The binder covers a helical face of its target, a Rap1a immunity protein domain-containing protein from an unclassified Brevundimonas. Much of this surface is nonpolar, with threonines and a few charged side chains mixed in. The binder, a 66-residue miniprotein, meets it mainly through its third helix.

Target sequence: MSLIAAFAAGLALSASPSPQTDALSDLKPADRADLQCMTLLTAMVGAEQNETTRLTLTSGITYYLGRLQGRTPDVKWVDRLMAYARTEPTAALEANRTRCAGEMQEMGRVMTAAASGG

Starting binder: SDEIRSLKRELKRLLDEVDPGDRPVRSTLKAAIETAEEFEDSDLPVDIGFAIFLAEYAILVAKARQ

Structure prediction before any mutation:
Amino acid sequence: MSLIAAFAAGLALSASPSPQTDALSDLKPADRADLQCMTLLTAMVGAEQNETTRLTLTSGITYYLGRLQGRTPDVKWVDRLMAYARTEPTAALEANRTRCAGEMQEMGRVMTAAASGG
Amino acid sequence: SDEIRSLKRELKRLLDEVDPGDRPVRSTLKAAIETAEEFEDSDLPVDIGFAIFLAEYAILVAKARQ
């Protein structure tokens, strides 16, 4: 009973679609995913006051830029990032946080396993 | 952004110290300074984050050449 009432209220208050839903429609899915993470991490550097945490975030930015430039070298990825950031709602960018964090954790695990293997 | 202004001071100091003939490092330092000047008053976290990223990269590269 209460769940049905919540559905009706939620439909009336649905957030507007992003006006930039096709901003990345020209990108391959892998490039879109990596650009989203690179953009999120860049914004996080700008909001982070802790120097050690900023260095970790910075290594993540370099990681995604390397993937993008290696896979699709013809794109000016930094220019694309800056344009994308001006059109993407914060909530849409934040929706990538769990995936991006998981990918960064996996990169860290690869580096740690190599050190332990030695 | 106080972090960008602090980084900008360091970038300018390094530009004065780096070998005048080291074009790649000097070009990187100048690009970081220009970016810092463009974005130091921005309210957008991405602008601040990019300026910080580039500044820290340029400082690292310049110090590695010493």

All structures and binding effects here are computed predictions, not experimental findings. Each mutant is compared with the reference, the best design so far. Substituted residues belong to the binder, and the partners they touch belong to the target.

Asp47, in the third helix, forms a salt bridge with the target's Arg86. Does Asp47→Tyr render the binder less effective in the prediction? No, about equally effective, so Asp stays. The tyrosine hydrogen-bonds to the backbone of Met82 and lies against Met82, Ala85 and Arg86, while the binder's Val46 picks up Thr39 and Leu81. These contacts may offset the lost charge pair.

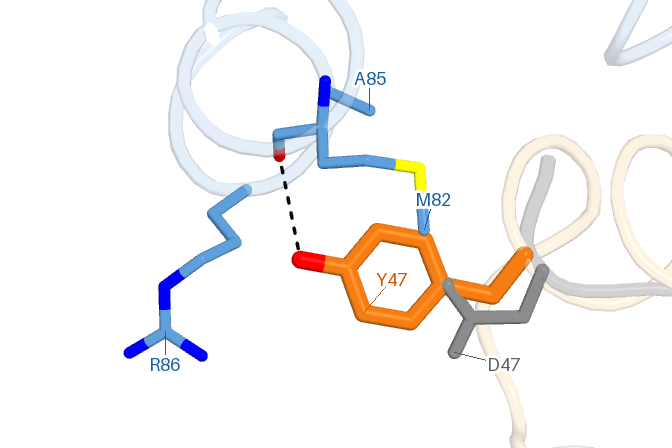
Asp47→Tyr beside Met82, Ala85 and Arg86, with the old side chain gray, the new one orange and target residues blue. Throughout, dashed lines are the polar contacts of just the one model drawn; the text goes by what most predictions agree on, which may be fewer bonds.

Phe53, further along that helix, rests on Thr58 and Ile61. May I ask whether Phe53→His is bad news for predicted binding? Yes, it's bad news, and Phe is kept. Histidine touches the same residues, but its smaller, more polar ring probably suits this largely nonpolar spot less well.

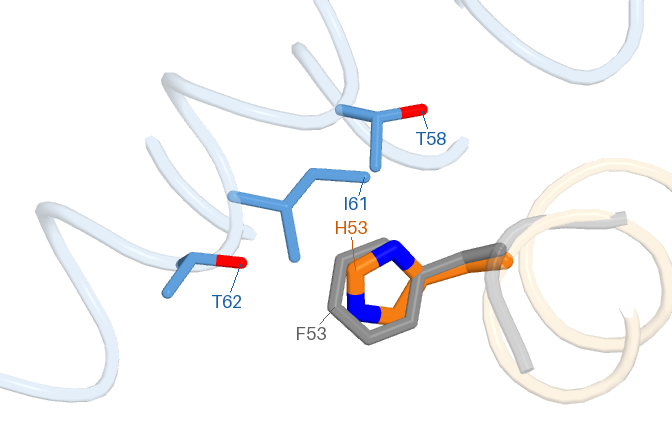
Phe53→His with the target's Thr58, Ile61 and Thr62.

Phe39, in the second helix, leans on Met82. Could Phe39→Tyr cost the binder some of its modelled grip? No, the grip stays about as before, and so does the reference. The ring still meets Met82, and the added hydroxyl seems to matter little.

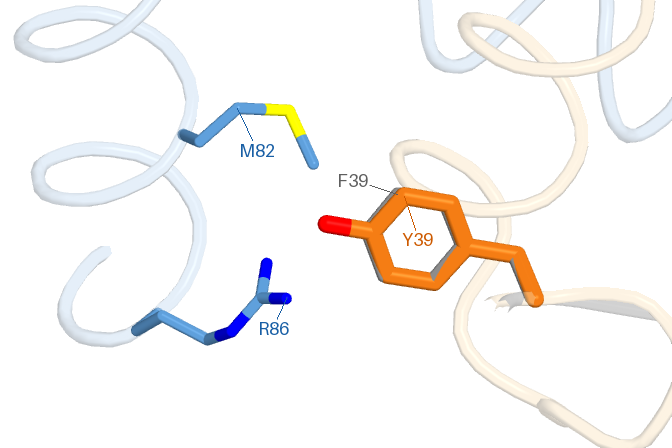
Phe39→Tyr near the target's Met82 and Arg86.

Phe53 touches Thr58 and Ile61, while Glu56 in the same helix pairs with the target's Arg54. What is the predicted consequence of Phe53→Leu + Glu56→Tyr? Decline. Neither is adopted. Leucine keeps both partners, and tyrosine hydrogen-bonds to Arg54 and lies along Leu55 and Thr58. Losing either the ring at 53 or the salt bridge could be responsible.

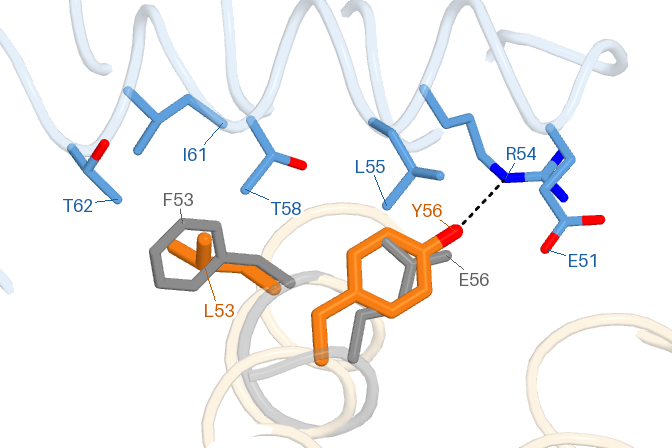
Phe53→Leu + Glu56→Tyr among the target's Glu51, Arg54, Leu55, Thr58, Ile61 and Thr62.

Ile52 sits against Val45, and its neighbour Phe53 against Thr58 and Ile61. Could you say whether the modelled binder attaches better after Ile52→Val + Phe53→Leu? No, it attaches less well, and the pair is dropped. Valine still reaches Val45, but leucine now touches only Thr58. Shrinking adjacent side chains plausibly loosens the packing, though their shares cannot be separated.

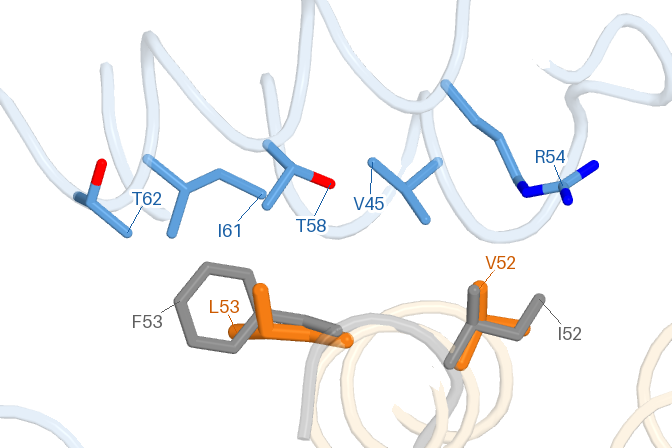
Ile52→Val + Phe53→Leu with the target's Val45, Arg54, Thr58, Ile61 and Thr62.

Glu3, in the first helix, lies against the target's Arg54 and forms a salt bridge with it. Does Glu3→Lys cost us anything in predicted binding? No, it gains binding, and this mutant becomes the reference. Lysine bridges to Glu51 and still touches Arg54, despite their like charges. The binder's Glu56 loses its own bridge to Arg54 and sits near the similarly charged Glu51. These mixed changes do not readily explain the gain.

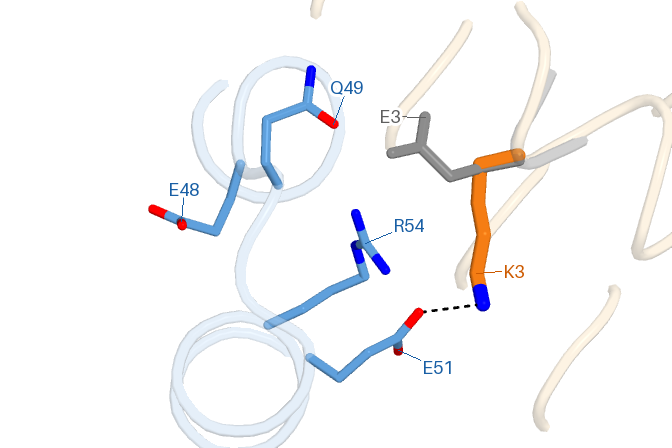
Glu3→Lys near the target's Glu48, Gln49, Glu51 and Arg54.

Phe53 has Thr58 and Ile61 as its partners. Does Phe53→Trp make the binder less effective in the model? No, more effective, and Trp joins Lys3 in the reference. The indole keeps both partners, reaches Met38, Leu65 and Val78, and hydrogen-bonds to Thr62. It appears to fill a nonpolar pocket that phenylalanine only partly occupies, while offering an NH to a polar neighbour.

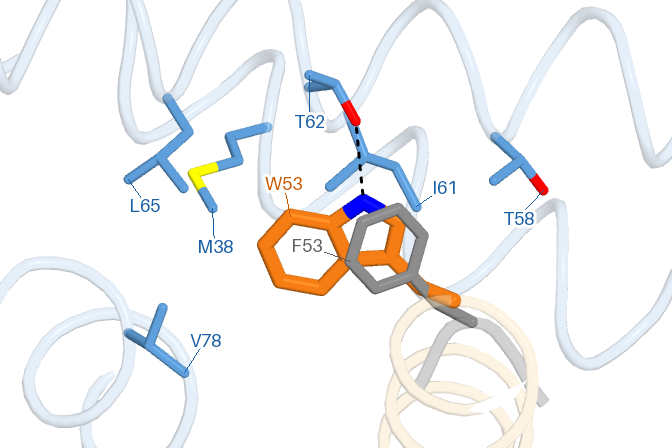
Phe53→Trp among the target's Met38, Thr58, Ile61, Thr62, Leu65 and Val78.

Val46, early in the third helix, contacts Ala43, Met82 and Ala85. If you don't mind my asking, is Val46→Ile bad news for predicted binding? Neither good nor bad, so Val remains. Isoleucine keeps both alanines and trades Met82 for Thr42, suggesting that either branched side chain fits.

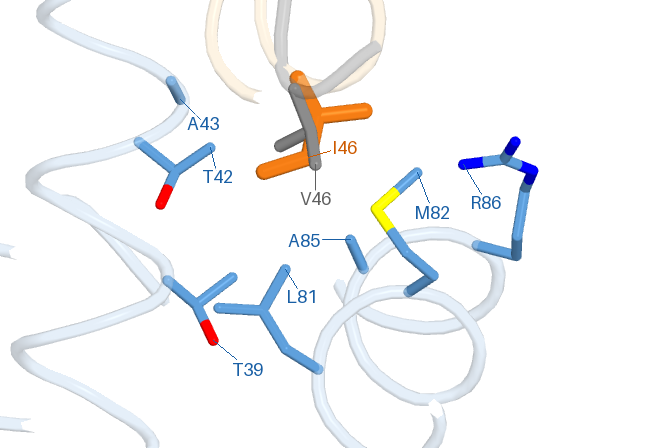
Val46→Ile with the target's Thr39, Thr42, Ala43, Leu81, Met82, Ala85 and Arg86.

Trp53 spans Met38, Thr58, Ile61, Leu65 and Val78 and hydrogen-bonds to Thr62. Could Trp53→Asp cost the binder some of its predicted grip? Yes, the grip loosens sharply, and Trp stays. The model cannot place this mutant reliably, so its contacts are unknown. A short, charged side chain would presumably leave the pocket empty and be costly to bury.

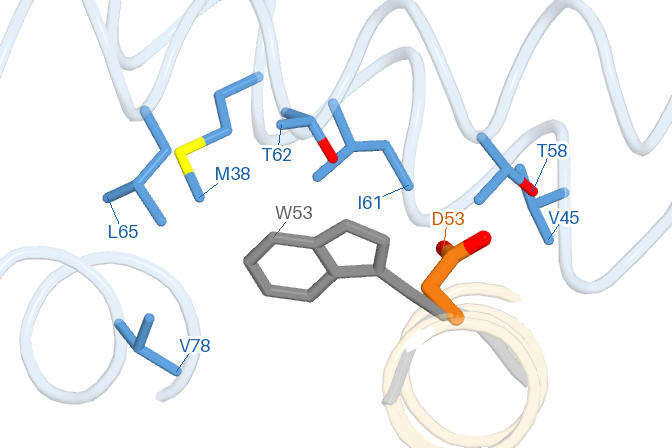
Trp53→Asp laid onto the reference's pose, with the target's Met38, Thr58, Ile61, Thr62, Leu65 and Val78.

In the third helix, Ile48 covers Gly46, and Phe50 lies on Val78 and Met82. What verdict describes the computed effect of Ile48→Val + Phe50→Ile? None. The reference stands. Valine still covers Gly46, while isoleucine meets Thr42 and Leu81 instead of the ring's partners. This region seems to accept more than one nonpolar arrangement.

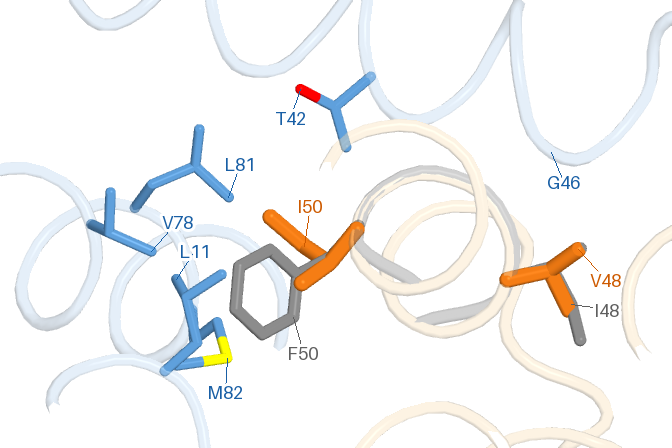
Ile48→Val + Phe50→Ile, with the old binder laid onto the new pose, near the target's Thr42, Gly46, Val78, Leu81 and Met82.

Leu44, in the loop before the third helix, only grazes Arg86. Would you kindly say whether Leu44→Gln is expected to make the binder attach better? No, about as before, and Leu is retained. Glutamine finds no lasting partner, but there was probably little to lose.

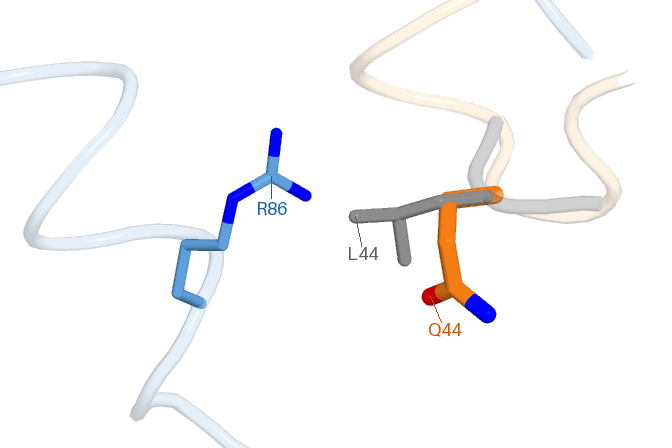
Leu44→Gln near the target's Arg86.

Lys3 bridges to Glu51 and lies against the target's Arg54. Does Lys3→Asp cost us any modelled binding? No cost; binding holds, and Lys stays. Aspartate pairs with Arg54 instead, and the binder's Val46 loses touch with Ala43. With both charges nearby on the target, either sign can apparently find a partner.

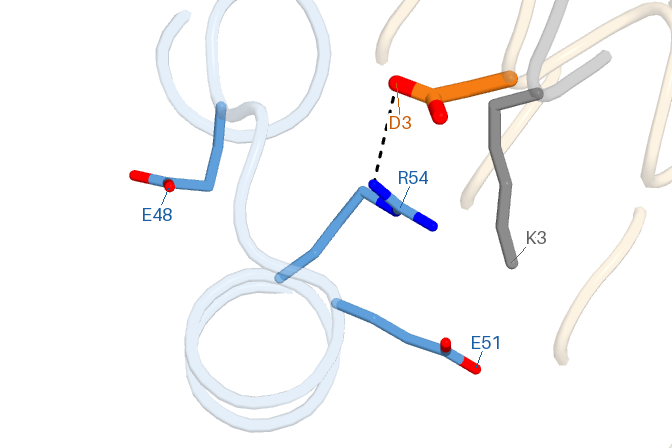
Lys3→Asp near the target's Glu48, Glu51 and Arg54.

Trp53 occupies the pocket around Ile61 and hydrogen-bonds to Thr62. Does Trp53→Gln render the binder less effective, as predicted? Yes, far less effective, so Trp is kept. Glutamine hydrogen-bonds to Thr58 and touches Thr58 and Ile61, but loses Met38, Thr62, Leu65 and Val78. A hydrogen bond seems unable to replace the indole's broad nonpolar surface.

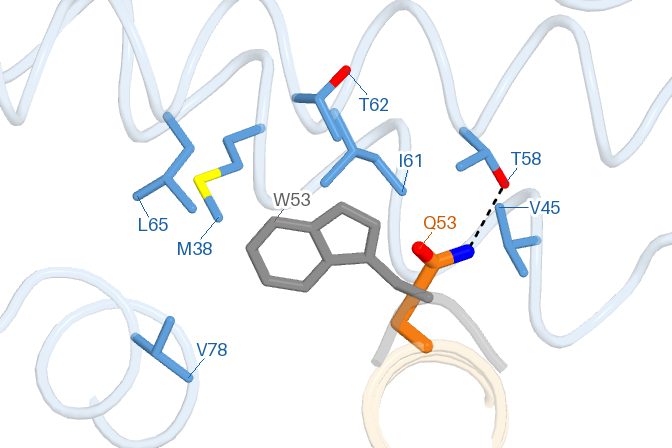
Trp53→Gln among the target's Met38, Val45, Thr58, Ile61, Thr62, Leu65 and Val78.

Asp47 pairs with Arg86, and Ile48 covers Gly46. Might I ask whether Asp47→Met + Ile48→Ser is bad news for computed binding? Yes, it's bad news, and both are discarded. Methionine touches Met82 without the salt bridge, and serine hardly reaches Gly46. Since tyrosine at 47 also gives up that bridge and does no harm, lost cover over Gly46 is a reasonable suspect, though neither substitution is tested alone.

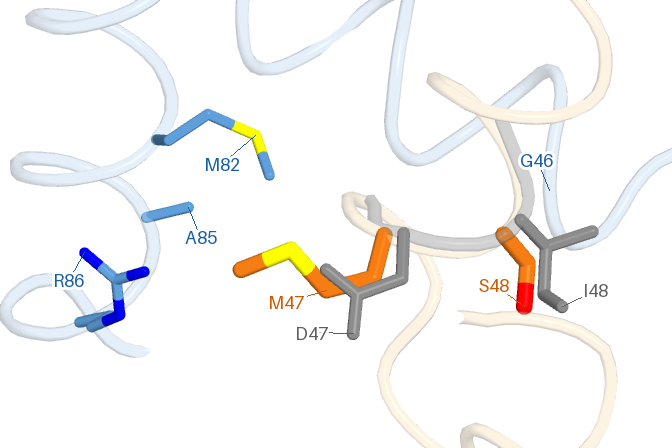
Asp47→Met + Ile48→Ser with the target's Gly46, Met82, Ala85 and Arg86.

Lys3 touches the target's Arg54 while pairing with Glu51. Could Lys3→Asn cost the binder some of its expected grip? No, the grip stays much as before, and Lys remains. Asparagine touches Arg54 with no salt bridge, so a charge pair seems dispensable here. Why lysine outperforms the original glutamate remains unclear.

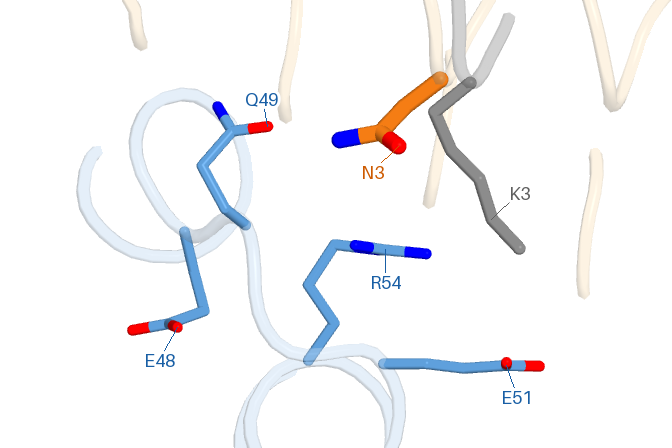
Lys3→Asn near the target's Glu48, Gln49, Glu51 and Arg54.

In the reference, neither Leu54 nor Glu56 of the binder's third helix holds a steady contact with the target. What does Leu54→Ala + Glu56→Tyr do to predicted binding? Improvement. Both enter the reference. Alanine makes no steady contact either, whereas tyrosine hydrogen-bonds to Glu51 and lies across the target's Arg54, Leu55 and Thr58. That new surface is a plausible cause, but alanine could contribute indirectly. The earlier Tyr56 mutant, which declines, differs in also losing the ring at 53 and a salt bridge.

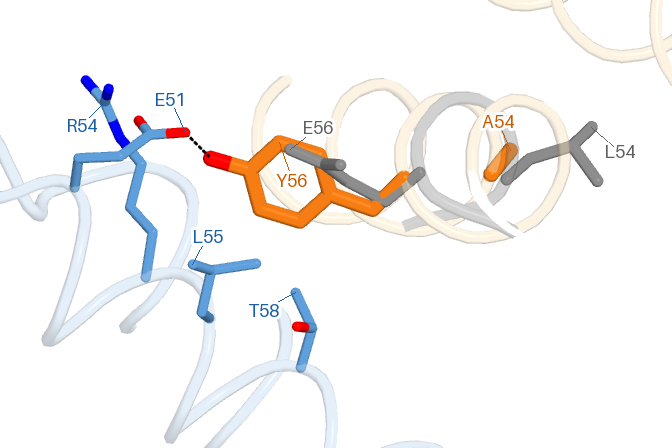
Leu54→Ala + Glu56→Tyr by the target's Glu51, Arg54, Leu55 and Thr58.

Val25, in the second helix, has no regular partner on the target, while Pro45 opens the third helix against Ala43. Could you tell me whether the modelled binder attaches better after Val25→Ala + Pro45→Asn? No, it attaches far less well, and both are rejected. No dependable bound arrangement emerges, so contacts cannot explain the loss. Valine may support the binder's fold, or proline may set the start of the helix.

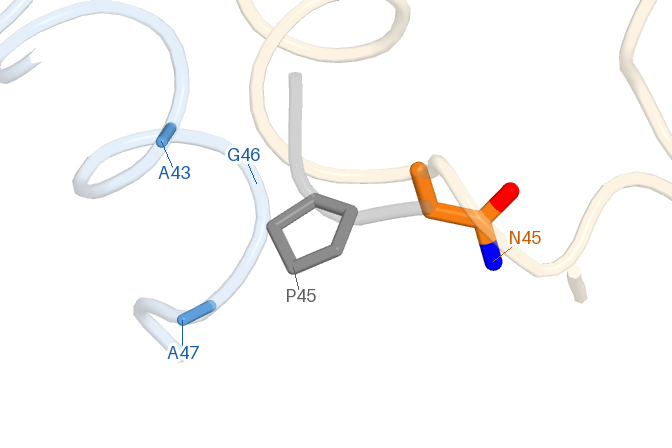
Pro45→Asn, from the double mutant laid onto the reference's pose, near the target's Ala43, Gly46 and Ala47.

The best design carries Glu3→Lys + Phe53→Trp + Leu54→Ala + Glu56→Tyr. It is predicted to bind far better than the start, with a confidently modelled interface.

Final binder: SDKIRSLKRELKRLLDEVDPGDRPVRSTLKAAIETAEEFEDSDLPVDIGFAIWAAYYAILVAKARQ

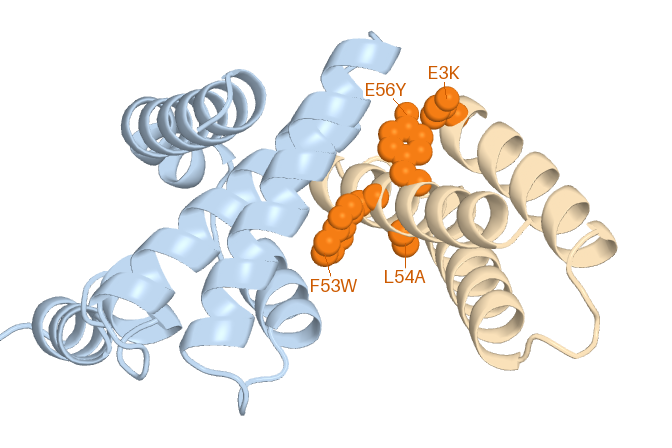
The final complex, with the target pale blue, the binder pale orange and side chains that differ from the start as orange spheres.

Above all, the predictions favor a large aromatic at binder position 53, where tryptophan fills the pocket formed by the target's Met38, Thr58, Ile61, Leu65 and Val78 and hydrogen-bonds to Thr62. They also favor Tyr56, paired with Ala54, across the target's Glu51, Arg54, Leu55 and Thr58. Nonpolar side chains at 46, 48, 50 and 52 and an aromatic at 39 complete the packing, with some freedom of shape. Position 47 accepts Asp or Tyr beside Arg86, and position 44 tolerates Gln. At position 3, Lys beats Glu, and Asp and Asn do about as well as Lys.

The predictions disfavor smaller or polar residues at 53, especially Asp and Gln. They also argue against combining Met47 with Ser48, and strongly against replacing Val25 and Pro45 together with Ala and Asn.